The target was a putative pre-16S rRNA nuclease from unclassified Candidatus Saccharibacteria.

Target sequence: MIRIVMILAIDWGKKRMGCARADARARLPEPFGSFVHDDDIFQQIRSTVKAQQVGIIVVGLPRNMSGEETRQSREVRRFVAELKNQLQCPIVLQDETLTSHYTGELRQRFPHADTDSLAATLILGDYLQSI

Starting minibinder sequence: SEAEETKPSWLAELDLLLRAAAQALREYKAGLATRGDVEFDISYARNKFEEYKEDMKELGQADPEIDRAIEGILKALEEALNQ

Backbone model:
Amino acid sequence: MIRIVMILAIDWGKKRMGCARADARARLPEPFGSFVHDDDIFQQIRSTVKAQQVGIIVVGLPRNMSGEETRQSREVRRFVAELKNQLQCPIVLQDETLTSHYTGELRQRFPHADTDSLAATLILGDYLQSI
Amino acid sequence: SEAEETKPSWLAELDLLLRAAAQALREYKAGLATRGDVEFDISYARNKFEEYKEDMKELGQADPEIDRAIEGILKALEEALNQ
């Protein structure tokens, strides 16, 4: 039996959020656009989850250079708590401190992707390598 | 990833769901998630497991060793939540 299950990654931001996706079996992350972070953000994410058959969401958790959570990390956790109230799929956090290494290669593969979506792609790539 | 071995789509999904439940449990033990967060992720994984198990039985493709392994992981997560 073949079933499509997508992983959606979100790079949280105060004004915009980058998105990336990967098939759970193929595990090849790719940029998937971005959202404006406004009052419709949860509806937009719900619609994307439904349209893309998303089975799990990965949200980047920022950390400072010492590996510690910051004020932005608390905003992300608050966003995730509300996202859990709005959705029916699991949501996991992925630390962002180990992502800088792939930027050049991603830009070459996806020369027209916006910066936010590339950041989300790095998050998803790191998540997939960690599990 | 393992290039020589390809998981079925449902097993790849279930692997992710089990890891999500494990993360929720670690967050709970660290005081960063609620018991309800962990219960949701475990129940979600279990419901998908039961769904896939029934689907594979209907197709004549059930694998009791895989089923036992997944059941063992789910039971371990449930027990750890209660300790």

All structures, and every judgment of whether a change strengthened, weakened or preserved binding, were computed rather than measured.

The first variant put Asp15Pro+Tyr44Asn+Tyr52Phe into the starting binder, the initial reference. Asp15 had formed a salt bridge with target Arg27, Tyr44 had rested on target Cys89 and Pro90, and Tyr52 had hydrogen-bonded to target Arg3. The mutant looked like a large step backward in predicted binding. It could not be placed reliably on the target. Proline may have disrupted the helix, though the lost charge, ring and hydroxyl could also have mattered.

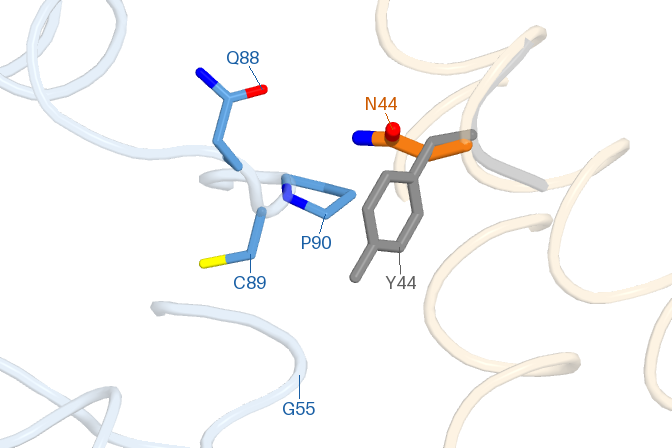
Tyr44Asn is laid onto the reference pose near target Gln88, Cys89 and Pro90, with the old side chain gray, the new one orange and target residues blue. Throughout, dashed lines are the polar contacts of just the one model drawn; a bond that most other predictions lack is treated as absent in the text.

Ala12Leu+Ala20Ile+Asp41Phe changed binder residues that had only grazed the target: Ala12 at its Ala24, Arg25 and Arg27, Ala20 at its Ile56, Pro90 and Val92, and Asp41 at its Pro90. In the model, these substitutions appeared to leave the binder far worse at binding. No dependable bound arrangement emerged, perhaps because there was too little room for the larger side chains.

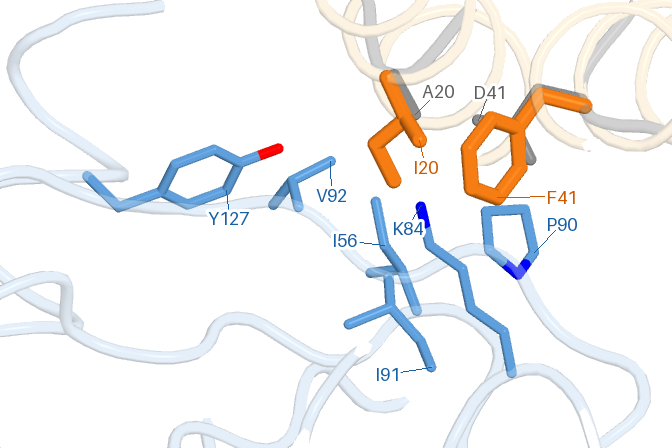
Ala20Ile+Asp41Phe is overlaid on the reference pose near target Ile56, Pro90 and Val92.

Ala20Trp+Asp55Phe replaced the alanine beside target Ile56, Pro90 and Val92, and an aspartate that had touched target Met1. In this variant, the binder's predicted hold was much weaker. Its position was uncertain, but crowding at binder position 20 would fit both this result and the one with isoleucine.

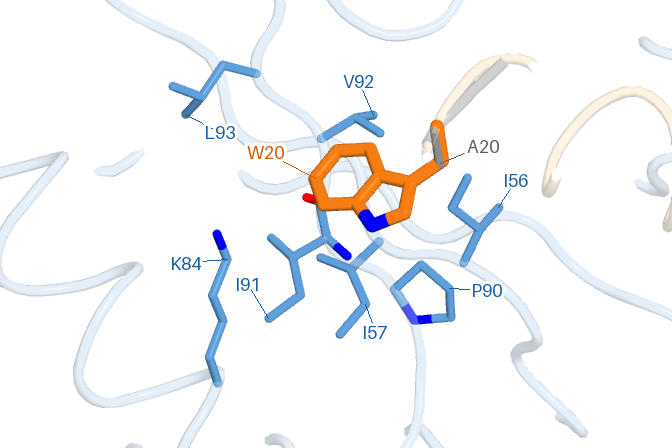
Ala20Trp is shown on the reference pose with target Ile56, Pro90 and Val92.

Glu27Arg+Phe40Tyr altered the binder's salt-bridge partner for target Arg77 and a ring that had leaned on target Gln88. Judged against the reference, the modelled hold was far looser. There was no trustworthy complex to inspect. Repulsion from target Arg77 was a plausible cause, although the tyrosine's effect could not be separated.

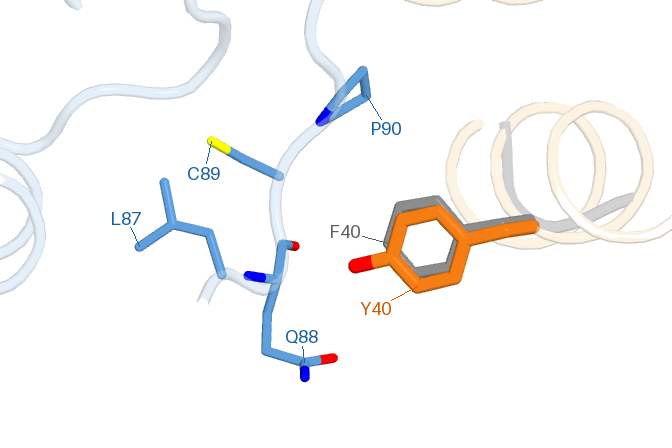
Phe40Tyr is laid onto the reference pose beside target Gln88, Cys89 and Pro90.

Next came Ser9Asn+Glu27Asn+Leu32Ile. Ser9 had hydrogen-bonded to the backbone of target Arg3, while Glu27 had paired with target Arg77 and Leu32 had lain against it. Predicted affinity increased greatly, and this variant became the reference. Binder Asn9 hydrogen-bonded to the target's Arg25 and Ile2 backbone and touched its Ile4. Binder Asn27 took over from Gln23 in bonding to the backbone of target Leu93. Ile32 nestled against target Leu61 and Arg63, and its backbone bonded to target Arg77. Amides can both donate and accept hydrogen bonds, which probably suited these sites, but no substitution could be credited alone.

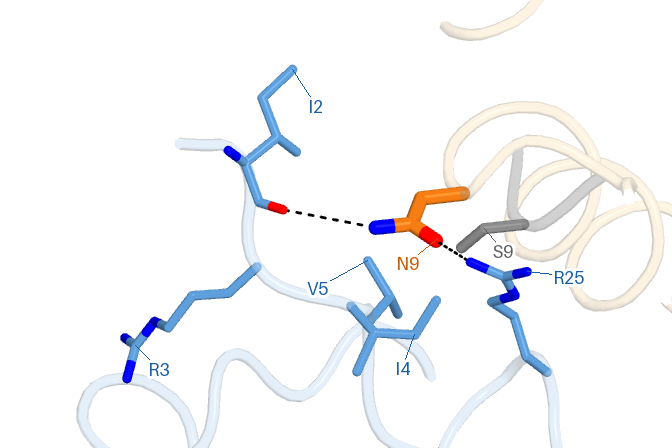
Ser9Asn is shown with target Ile2, Arg3, Ile4 and Arg25.

Asn9Gln+Arg19Tyr lengthened the amide bonded to target Ile2 and Arg25, and replaced an arginine that had touched target Ile131 and bonded to its backbone, close to the like charge of target Arg27. The variant was predicted to engage the target much less strongly than the reference did. Its contacts could not be established. Glutamine may have overshot its partners, or tyrosine may have failed to replace arginine's bond.

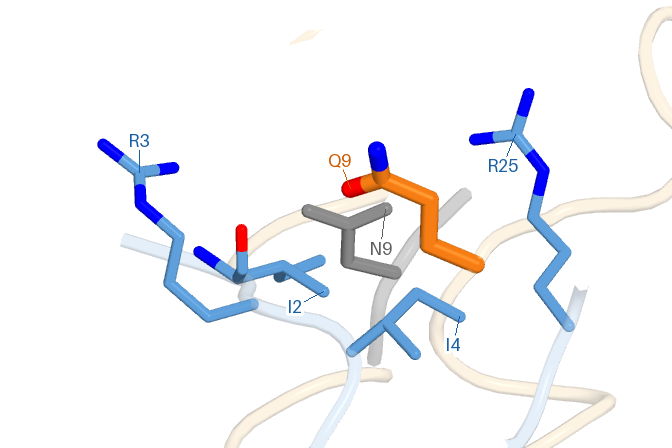
Asn9Gln appears beside target Ile2, Arg3, Ile4 and Arg25.

Asn9Ser+Leu17Ala+Asn27Glu reverted the asparagines bonded to target Ile2, Arg25 and Leu93, and trimmed a leucine that had covered target Ile56 and Pro90. Frankly, the prediction looked like a major setback. No convincing pose was found. Lost hydrogen bonds and reduced hydrophobic burial could both have contributed.

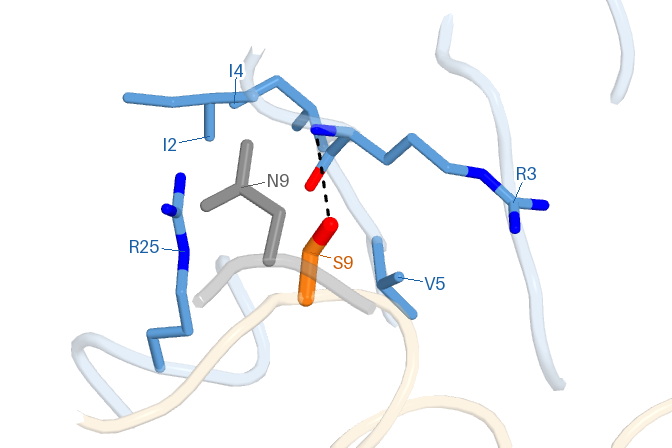
Asn9Ser is shown among target Ile2, Arg3, Ile4 and Arg25.

Gln23Met+Phe40Leu changed a glutamine lying against target Val92 and Tyr127 and a ring that now only brushed target Gln88, Cys89 and Pro90. In the model, the pair left the binder much poorer at binding. Met23 kept the same neighbors, and Leu40 scarcely reached target Lys84. Elsewhere, binder Glu13 gained a salt bridge to target Arg3, while Asp15 lost its bridge to target Arg27. This suggested a shifted fit, but the local contacts did not explain so large a drop.

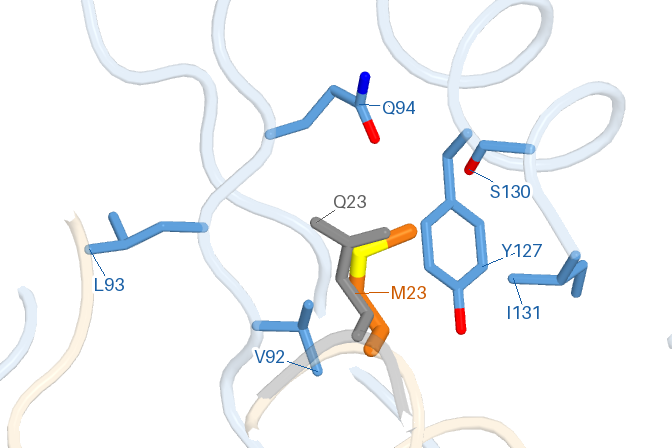
Gln23Met is drawn with target Val92, Leu93 and Tyr127.

In Ala12Phe+Leu16Phe, both original residues had contacted target Ala24 and Arg27, and Leu16 had also reached target Ile7 and Ile56. The binder's computed hold was far weaker. Phe12 lay on target Arg25, while Phe16 exchanged target Ile56 for Leu128 and Ile131. Binder Asp15 again lost its salt bridge. The rings may have been too bulky for the helix to seat as before, despite their new contacts.

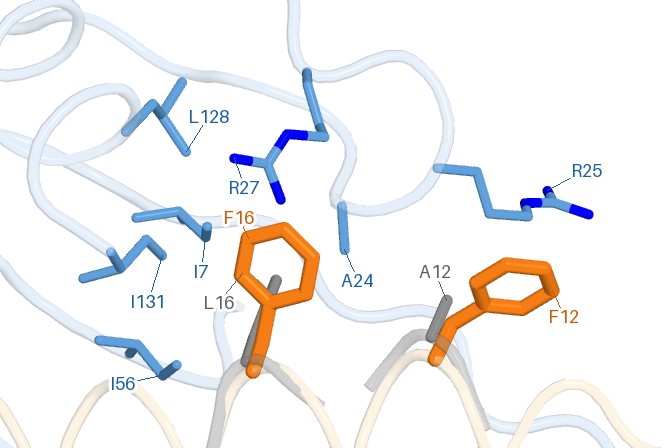
Ala12Phe+Leu16Phe is shown with target Ile7, Ala24, Arg25, Ile56 and Ile131.

Glu5Ile+Gly31Ala+Ile32Leu involved a glutamate with no lasting target contact, a glycine just within reach of target Arg77, and the isoleucine against target Leu61 and Arg63. Compared with the reference, the predicted grip was much looser. The binder had no reliable placement. Changing flexible glycine and branched isoleucine together may have reshaped their loop.

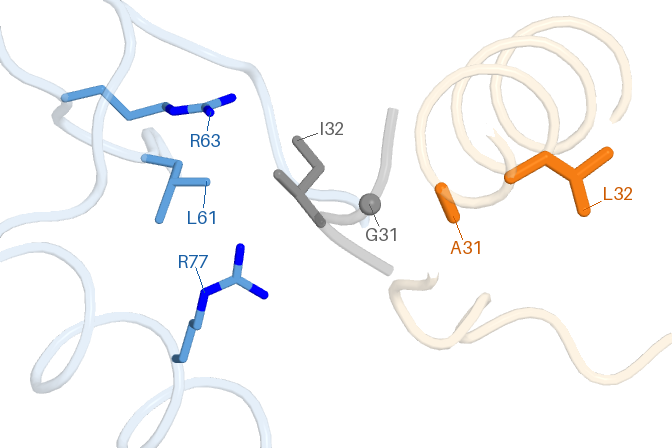
Gly31Ala+Ile32Leu is overlaid on the reference pose near target Leu61, Arg63 and Arg77.

Arg19His+Asn27Glu replaced the binder residues hydrogen-bonded to the backbones of target Ile131 and Leu93, respectively. Computed affinity decreased relative to the reference. His19 still touched target Ile131 but without the bond, and binder Glu27 found no consistent partner. Those losses probably outweighed the gains elsewhere, which included a renewed bond from binder Gln23 to target Leu93.

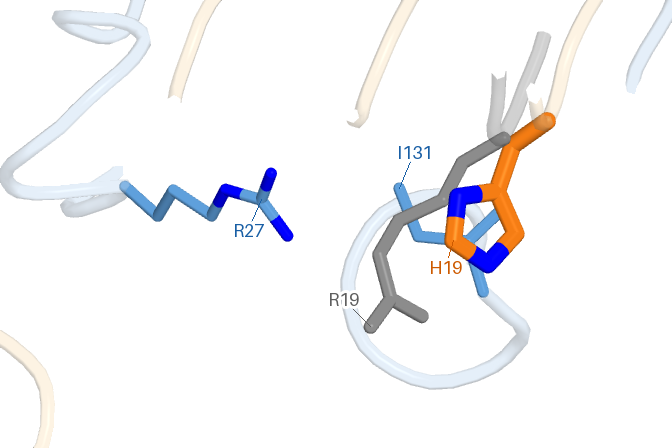
Arg19His appears with target Arg27 and Ile131.

Gln23Thr+Lys29Arg changed the glutamine on target Val92 and Tyr127, along with a lysine that had no persistent target contact. The variant was predicted to engage the target more strongly than the reference did, and it became the new reference. Thr23 kept both neighbors and Arg29 remained unengaged, while binder Leu16 lost contact with target Ala24 and Arg27, and Leu17 with target Ile56. Compact threonine may have suited its largely nonpolar site, but the contacts did not account for the gain.

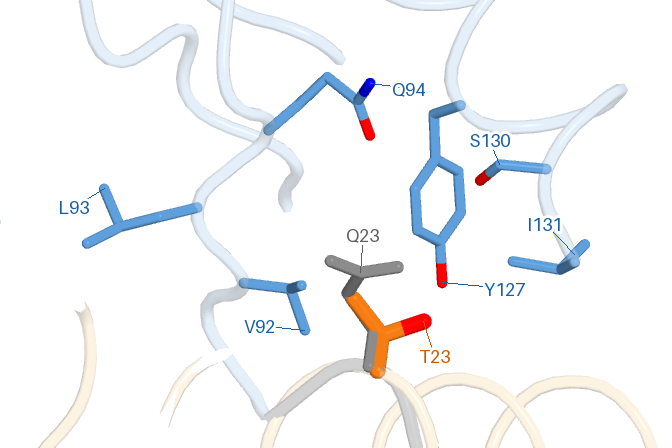
Gln23Thr is shown beside target Val92, Leu93 and Tyr127.

Arg19Thr+Asp41Leu shortened the arginine bonded to target Ile131 and replaced an aspartate at the fringe of target Pro90, Ile91 and Val92. The mutant looked like a long step backward in the prediction. Thr19 touched target Ile131 without a hydrogen bond. Leu41 settled on target Pro90, but binder Leu17 lost that contact, and Phe40 and Tyr44 lost target Gln88. Either the missing bond or the rearranged packing could have been responsible.

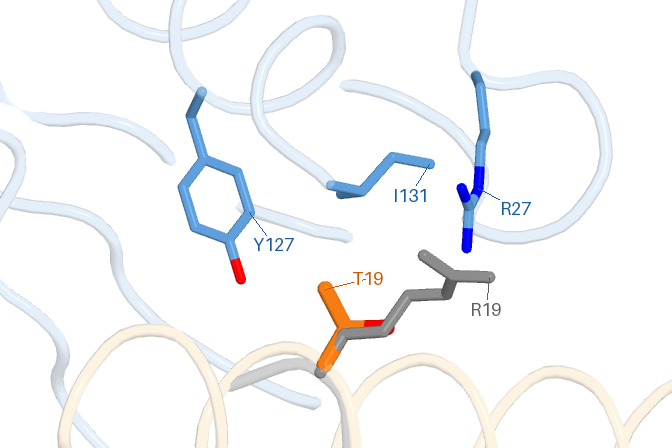
Arg19Thr is drawn with target Arg27, Tyr127 and Ile131.

Leu16Arg+Arg19Leu+Asp37His altered the leucine on target Ile7 and Ile56, the arginine on target Ile131, and the aspartate paired with target Lys84. In the model, the binder appeared far less able to bind. No credible complex resulted. Burying a charge among isoleucines was probably costly, and the other substitutions removed groups that had made polar contacts.

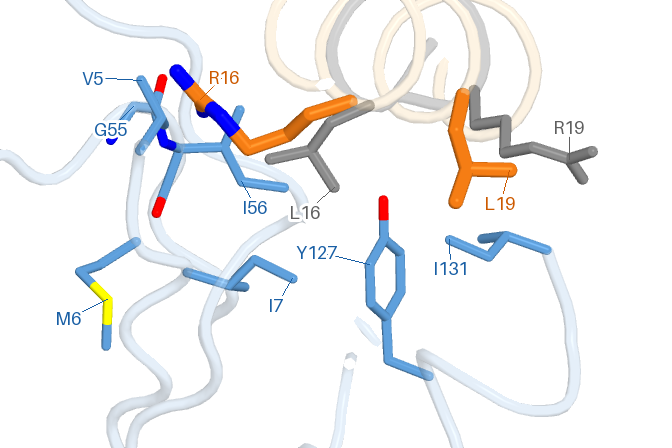
Leu16Arg+Arg19Leu is laid onto the reference pose near target Ile7, Ile56 and Ile131.

Asn9Ser+Asn27Leu+Ile32Leu replaced the asparagines bonded to target Arg25 and Leu93 and the isoleucine that now lay against target Arg63 and Leu93. In this variant, the expected hold was much weaker. The pose was unresolved. A leucine side chain could not supply Asn27's hydrogen bond, which may have mattered alongside the two reversions.

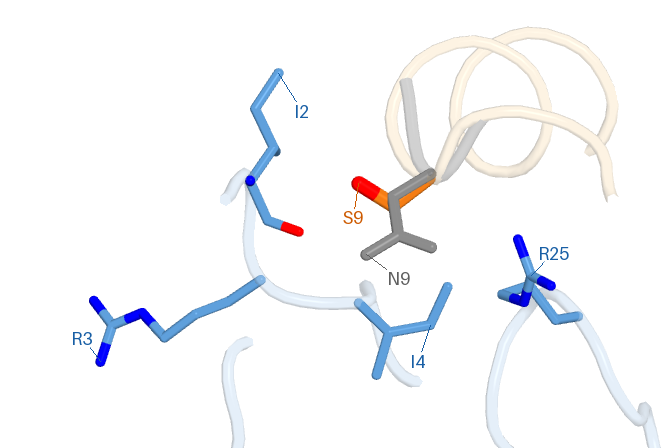
Asn9Ser is overlaid on the reference pose beside target Arg3, Ile4 and Arg25.

Ala12Arg+Glu13Lys+Asp15Phe changed an alanine against target Ala24 and Arg25, a glutamate on target Val5, and the aspartate paired with target Arg27. Judged against the reference, the computed hold was far looser. The binder could not be positioned with confidence. Making this stretch positive probably set it against the target's nearby arginines.

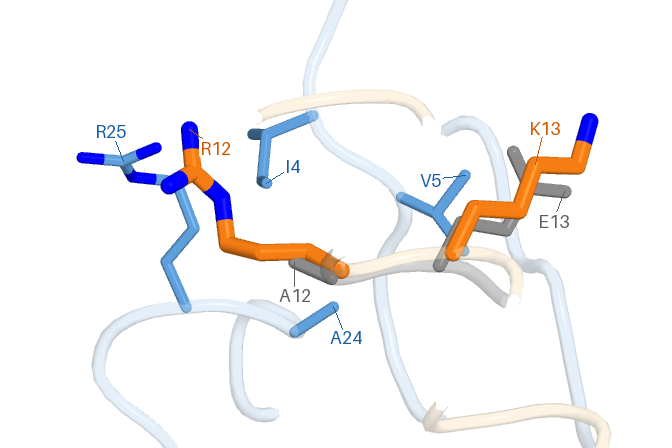
Ala12Arg+Glu13Lys is shown on the reference pose with target Val5, Ala24 and Arg25.

Ala12Val+Leu16Ile+Leu17Phe exchanged hydrophobic binder residues: Ala12 had touched target Ala24 and Arg25, Leu16 target Ile7 and Ile56, and Leu17 target Pro90. Predicted affinity roughly matched that of the reference, which was retained. Val12 added target Ile4, Ile16 added target Ala24, and Phe17 moved to target Gly55 and Ile56. Meanwhile, binder Thr23 lost target Val92 and Tyr44 lost target Gln88, so gains and losses may have cancelled.

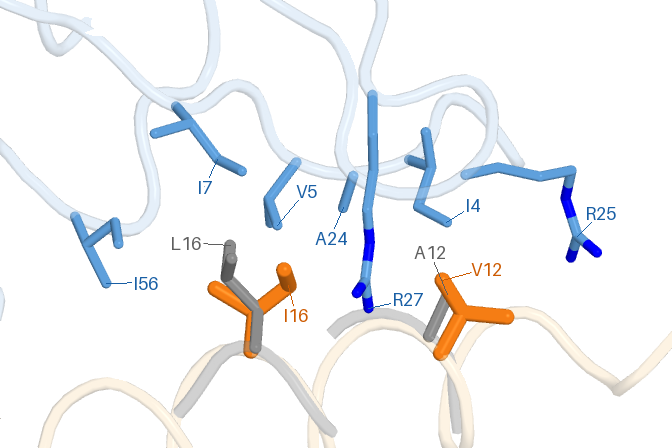
Ala12Val+Leu16Ile appears with target Ile4, Ile7, Ala24 and Ile56.

The best design overall carried Ser9Asn+Gln23Thr+Glu27Asn+Lys29Arg+Leu32Ile. It was predicted to bind far better than the starting binder, with a confidently modelled interface.

Final sequence: SEAEETKPNWLAELDLLLRAAATALRNYRAGIATRGDVEFDISYARNKFEEYKEDMKELGQADPEIDRAIEGILKALEEALNQ

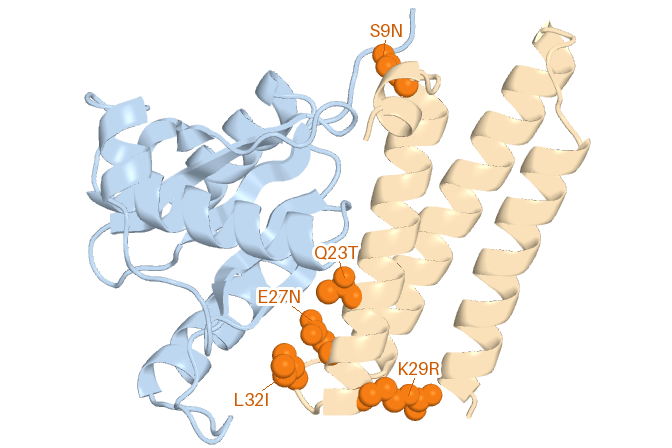
The whole final complex is shown with the target pale blue, the binder pale orange and the side chains that differ from the start as orange spheres.

The predictions favored a binder helix with modestly sized hydrophobic side chains: Ala12 against target Ala24 and Arg25, Leu16 against target Ile7 and Ile56, Leu17 on target Pro90, and Ala20 on target Ile56. Valine, isoleucine and phenylalanine were tolerated together at binder positions 12, 16 and 17. The packing extended through Thr23 on target Val92 and Tyr127, the loop's Ile32 on target Arg63 and Leu93, and the rings of Phe40 and Tyr44 along target Gln88 to Pro90.

Around that core, they favored hydrogen bonds from short amides, with Asn9 reaching target Arg25 and Asn27 the backbone of target Leu93. Binder Arg19 bonded to the backbone of target Ile131, and every variant replacing it fared worse despite the like charge nearby. Acidic Asp15 and Asp37 complemented target Arg27 and Lys84.

The predictions disfavored variants with bulky residues at binder positions 12 or 20, a ring or charge at 16, proline within the contact helix, added positive charge facing target arginines, or loss of the bonds to the target's backbone. Because every variant combined substitutions, these preferences for individual positions remained inferences.